This site asks a binder to cover exposed aliphatic and aromatic side chains while accommodating the acidic residues and hydroxyl groups beside them. It belongs to an IPT/TIG domain-containing protein from Desulfovibrionales, and the starting design was a helical minibinder of 73 residues. All structures and binding outcomes here were computed, and none was measured.

Target sequence: MRPKIRTGYPVTIHGQAFTKVGIVCDASAYDTRSTVEVVYVDAAFKARRTIVAWRGDRFEWSEPSYPGVNVENDPDYELYVTTVKNGRY

Starting binder: SSLRELILRFAERLLRNAGGEGAAEIFRRAVEKASSLERLRKNYREIKRKLKKRGLTDEQIAHAFTIYILANQ

Structure prediction before any mutation:
Amino acid sequence: MRPKIRTGYPVTIHGQAFTKVGIVCDASAYDTRSTVEVVYVDAAFKARRTIVAWRGDRFEWSEPSYPGVNVENDPDYELYVTTVKNGRY
Amino acid sequence: SSLRELILRFAERLLRNAGGEGAAEIFRRAVEKASSLERLRKNYREIKRKLKKRGLTDEQIAHAFTIYILANQ
């Protein structure tokens, strides 16, 4: 069963990400293709964007070690989501 | 407060909620000392070591610093 995912949720990216974490910036294809667009930080501390599929393979993702719903409980969640969606990558 | 400052508070709260005021203070000091993202990158291993002593996971630490880096691009 694939996890519930929303914009702003952290995901663990398998492969080349320096920090091993991406933030979902576009989940519009999740229901139809099980893909999400994520922003992550490379080894030079530069933001990058990629599309990853649910399966945990190369450039794939998995749930992080903590629940993504915790970001939704923050009083500034909508500002955080806006920042993540509107960032230039 | 600027939009950037509000987003940094969001990242700080993520760490505080998981690792307490000690984790929040470590993050705040690291951000205050960083004159540039390159300085932060050079210091990241030591900052991560301190945060892990507070019970944070690599993923929680990476999440907070990714938020910071996005806000400073």

Each mutant was made from, and compared with, the running best, initially the starting design. Changed residues belong to the binder, and their contact partners to the target.

The first mutant carried Thr66→Asn in helix 4, where threonine lay against the target's Ile23 and Val41. Computed binding went down sharply. No reliable complex emerged, perhaps because an amide suits this aliphatic patch poorly.

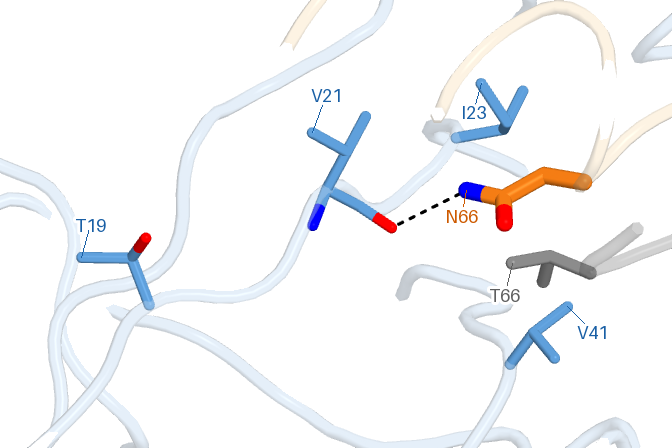
Thr66→Asn near target Ile23 and Val41, with the old side chain gray, the new one orange and target residues blue. Throughout, dashed lines are the polar contacts of just the one model drawn; the description keeps to bonds found in a majority of the models.

His63→Thr replaced a helix 4 ring that contacted the target's Pro10, Ile23 and Tyr66 and hydrogen-bonded to Tyr66 and Tyr80. The calculation strongly disfavored it. The binder shifted, leaving threonine against Tyr89 and helix 1 off Leu79. Threonine was probably too short to bridge the tyrosines.

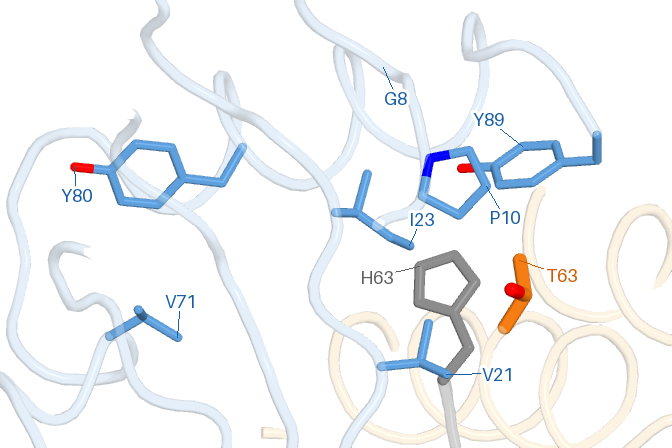
His63→Thr near target Pro10, Ile23, Tyr80 and Tyr89.

Phe10→Glu was combined with Ile67→Leu. Phe10, in helix 1, had covered the target's Val71, Asp74, Asp76 and Tyr80, while Ile67, in helix 4, rested on Tyr80. The mutant ranked lower. In an altered pose, both new residues grazed Tyr89, and leucine also brushed Ile23. Glutamate may have been repelled by the aspartates, though the changes cannot be separated.

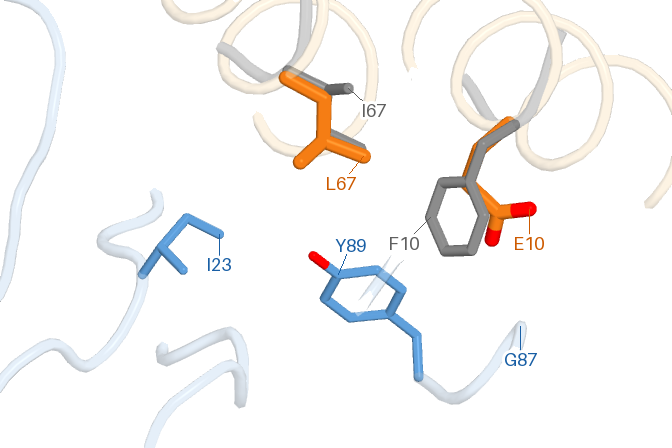
Phe10→Glu and Ile67→Leu near target Ile23 and Tyr89, with the old binder overlaid on the new pose.

Phe10→Val, alone, removed the same ring from beside Val71 and Tyr80. It was predicted to weaken binding. Valine met Tyr89, and helix 1 moved from Leu79 to Lys85, suggesting that a small hydrophobic group could not replace the broad ring.

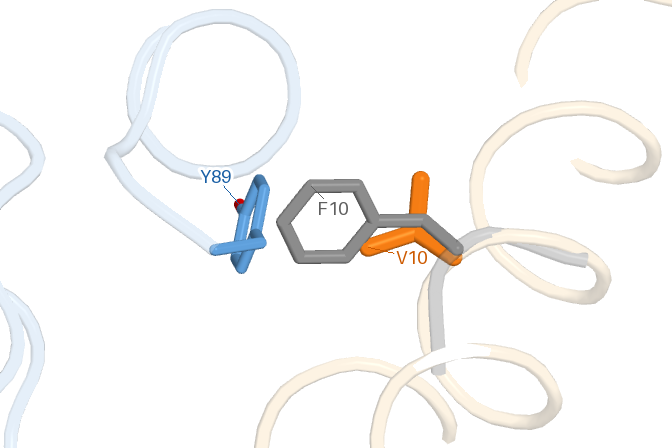
Phe10→Val near target Tyr89, with the old binder overlaid on the new pose.

Leu3→Tyr and Ala62→Arg changed a helix 1 contact with the target's Leu79 and a helix 4 contact with Val21. The pair was far inferior by the score. The binder moved, with tyrosine only skimming Thr82 and arginine lying against Val21 and Lys20. Repulsion from that lysine may have contributed.

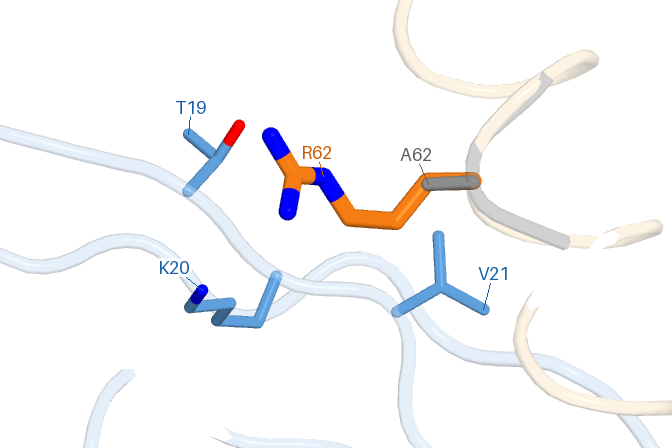
Ala62→Arg near target Lys20 and Val21, with the old binder overlaid on the new pose.

Ile67→Phe put a ring where isoleucine had leaned on the target's Tyr80. This mutant ranked much lower. It could not be docked with confidence, possibly for lack of room.

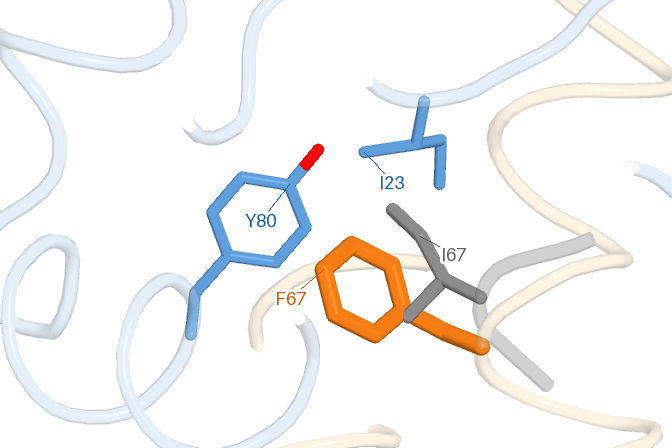
Ile67→Phe near target Ile23 and Tyr80, modelled on the earlier pose.

Thr66→Ile returned to the position facing the target's Ile23 and Val41. Computed binding fell steeply. Isoleucine kept both partners and added Val21, but the binder shifted and helix 1 lost Leu79. Since asparagine also fared badly, threonine's compact shape probably mattered more than hydrophobicity alone.

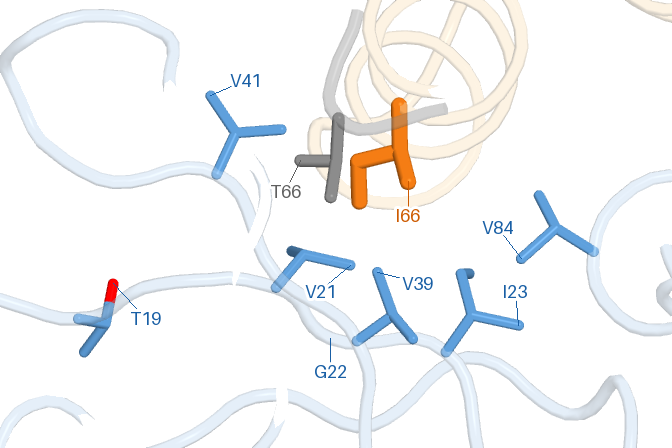
Thr66→Ile near target Val21, Ile23 and Val41.

Arg13→Ile came with Leu37→Trp. Arg13, in helix 1, formed salt bridges with the target's Asp74 and Asp76, whereas Leu37, in helix 3, scarcely reached Phe45. The combination was heavily disfavored by the calculation. No dependable pose remained, and either the lost charge or the added bulk could have been responsible.

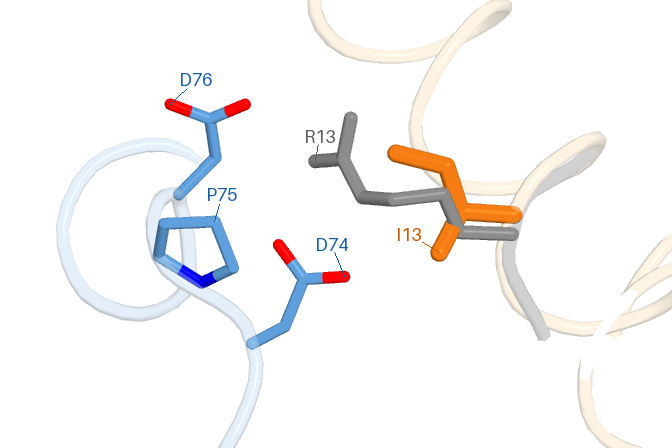
Arg13→Ile near target Asp74 and Asp76, modelled on the earlier pose.

Ala62→Phe enlarged the methyl group that sat on the target's Val21. It was predicted to weaken binding greatly. The placement became uncertain, plausibly because the ring crowded that surface.

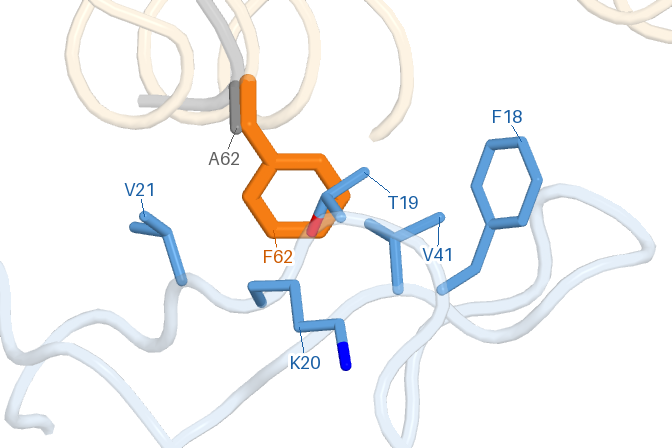
Ala62→Phe near target Thr19, Lys20 and Val21, modelled on the earlier pose.

Arg13→Thr and Leu40→Tyr altered the partner of the two aspartates and a helix 3 contact with the target's Phe45. The mutant ranked far lower, with no trustworthy complex. Both Arg13 mutants thus pointed to the salt bridges, although neither isolated them.

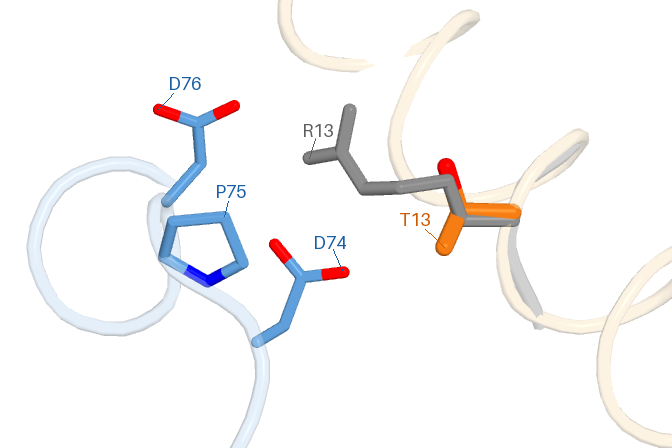
Arg13→Thr near target Asp74 and Asp76, modelled on the earlier pose.

His63→Lys put a flexible cation in place of the ring bonded to the target's Tyr66 and Tyr80. Computed binding dropped severely, and no convincing pose was found. Like threonine, lysine presumably could not combine flat packing with both hydrogen bonds.

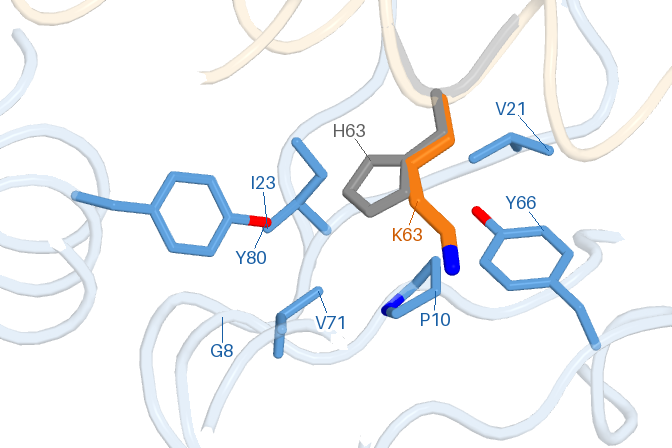
His63→Lys near target Pro10, Tyr66 and Tyr80, modelled on the earlier pose.

Ala62→Asp introduced an acid at the contact with the target's Val21. The ranking was essentially unchanged, and the running best stayed. Aspartate still touched Val21, suggesting that this position accepted a short side chain, even a charged one, more readily than a bulky one.

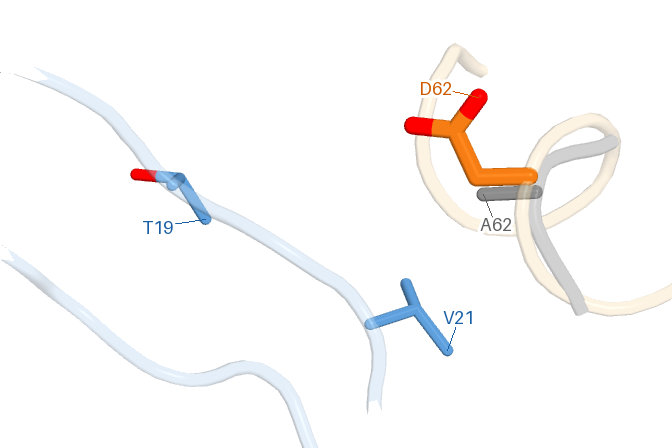
Ala62→Asp near target Thr19 and Val21.

Leu6→Arg changed a helix 1 residue that lay on the target's Leu79. The calculation favored this mutant, which became the running best. Arginine kept the Leu79 contact and added a salt bridge to Asp76. Its aliphatic stem probably stood in for leucine while its charged tip complemented the acidic loop.

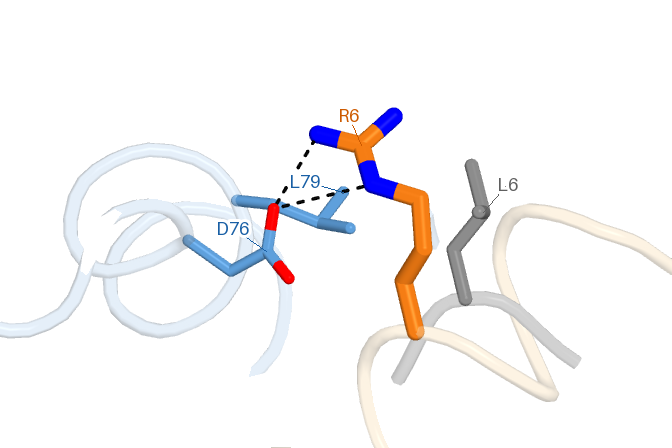
Leu6→Arg near target Asp76 and Leu79.

Asn17→Arg was paired with Glu59→Phe. Asn17, in helix 1, touched the target's Val69, and Glu59, in helix 4, touched Val21. The pair was predicted to strengthen binding, and both changes were carried forward. Arginine stayed on Val69, while phenylalanine spread over Pro10, Val11, Val21 and Glu60. Replacing an acid with a ring on this largely nonpolar patch may have helped, but neither change was tested alone.

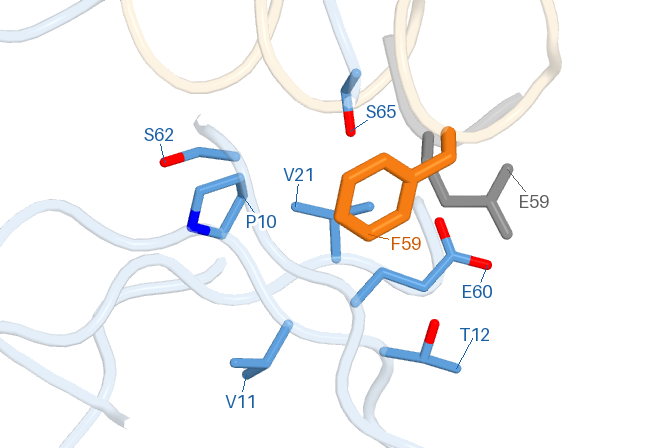
Glu59→Phe near target Pro10, Val11, Val21 and Glu60.

Leu3→Pro altered the start of helix 1, where leucine now touched the target's Leu79 and Tyr89. Computed binding held about level, and the change was not kept. Proline retained only Tyr89; a helix's first turn often tolerates this residue.

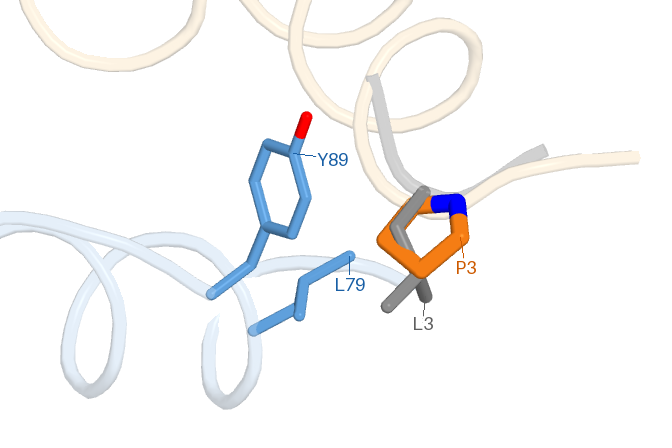
Leu3→Pro near target Leu79 and Tyr89.

Gln60→Lys and Leu70→Gln both fell in helix 4. Gln60 contacted the target's Tyr66 and hydrogen-bonded to the Ser65 backbone, while Leu70 nestled among Val39, Thr83, Val84 and Gly87. The mutant was greatly inferior by the score and gave no reliable pose. An amide in leucine's mostly nonpolar pocket was a plausible cause, as was disruption of the Gln60 bond.

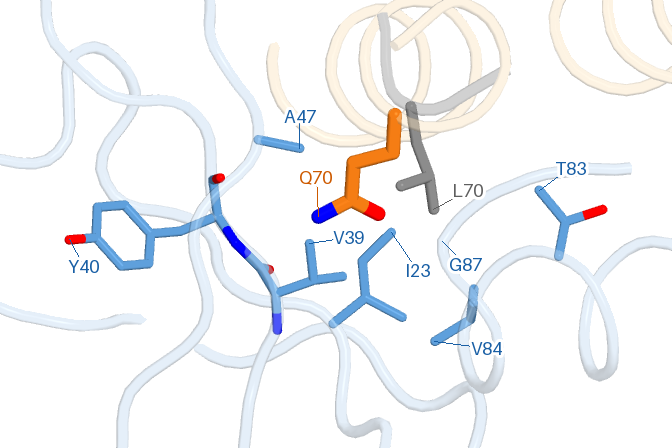
Leu70→Gln near target Val39, Thr83, Val84 and Gly87, modelled on the earlier pose.

Arg41→Ala accompanied Gln73→Asn. Arg41, in helix 3, lay along the target's Ala44 and Phe45, and the terminal Gln73 hydrogen-bonded to the Ala47 backbone. Computed binding went down. Alanine touched Phe18 and Phe45, asparagine hardly reached Ala47, and the binder's Leu40 lost Phe45. Thinner coverage of that ring may have contributed.

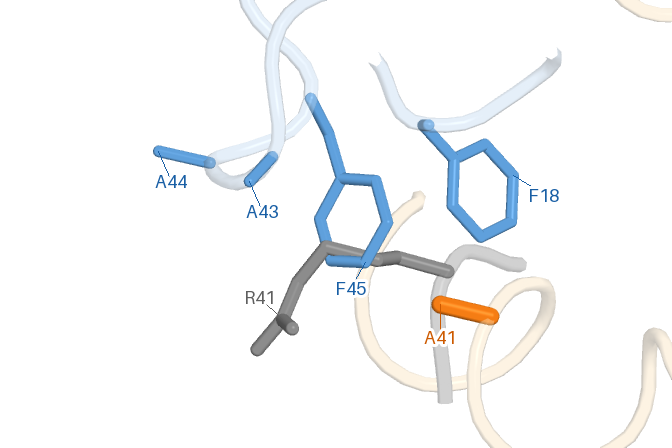
Arg41→Ala near target Phe18, Ala44 and Phe45.

Leu3→Glu placed a charge at the contact with the target's Leu79 and Tyr89. It ranked about equal to the running best, which was retained. Glutamate kept only Leu79, consistent with a peripheral position where a carboxylate could remain solvated.

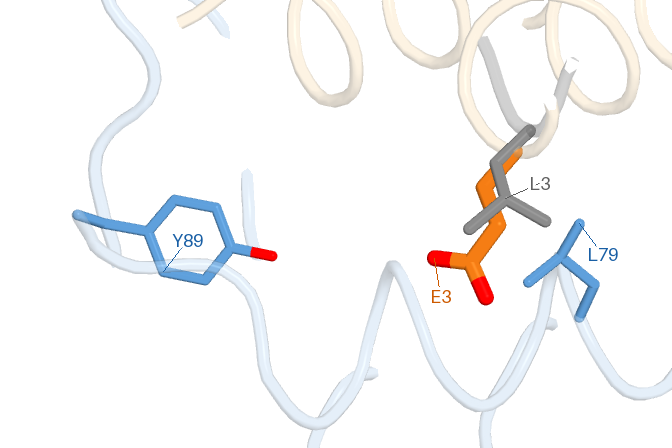
Leu3→Glu near target Leu79 and Tyr89.

Leu3→Val with Gln73→Asn shortened the residue on the target's Leu79 and Tyr89 and the one bonded to Ala47. The calculation showed no clear preference, so neither was adopted. Valine kept Leu79, and asparagine bonded to the Arg88 backbone instead. This tolerance hinted that Arg41→Ala had caused the earlier decline.

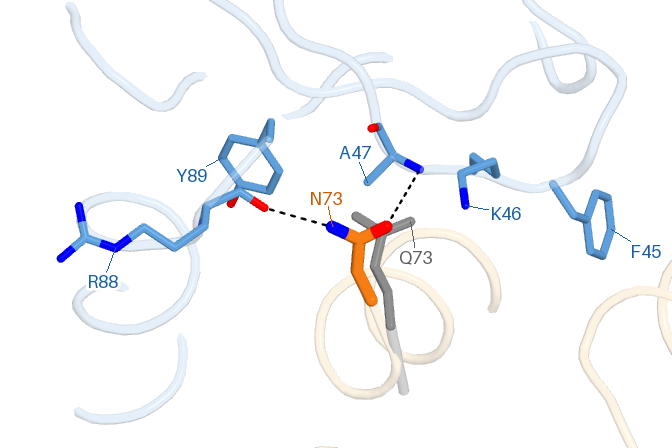
Gln73→Asn near target Ala47 and Arg88.

The best design overall carried Leu6→Arg, Asn17→Arg and Glu59→Phe. It ranked far higher than the starting design, and its interface was predicted with confidence.

Final binder: SSLRERILRFAERLLRRAGGEGAAEIFRRAVEKASSLERLRKNYREIKRKLKKRGLTDFQIAHAFTIYILANQ

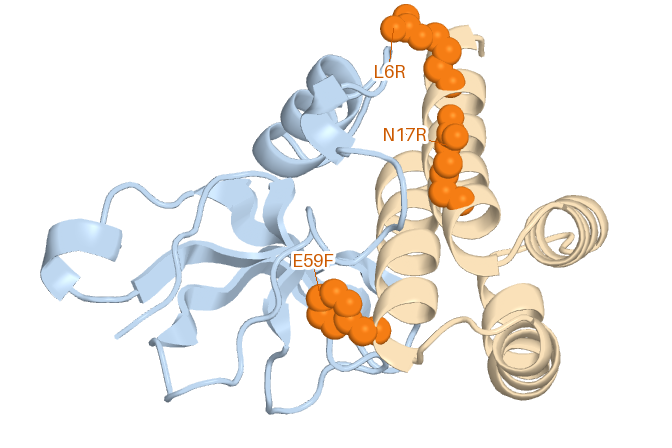
The final complex, with the target pale blue, the binder pale orange and side chains that differ from the start as orange spheres.

The predictions favor a closely fitted helix 4, with binder His63 bridging the target's Tyr66 and Tyr80, compact Thr66 on Ile23 and Val41, Ile67 on Tyr80, and a short residue at position 62. In helix 1, they favor the Phe10 ring over the target's Val71 and Tyr80, and arginine at position 6 reaching Asp76. Evidence from paired changes also supports binder Arg13 at the aspartates, Phe59 together with Arg17, Gln60 and Leu70 in helix 4, and Leu40 and Arg41 over the target's Phe45. Binder position 3, and probably 73, allow some variety. The predictions argue against adding bulk at binder positions 62, 66 and 67, replacing the rings at 10 and 63, or removing positive charge beside the target's acidic loop.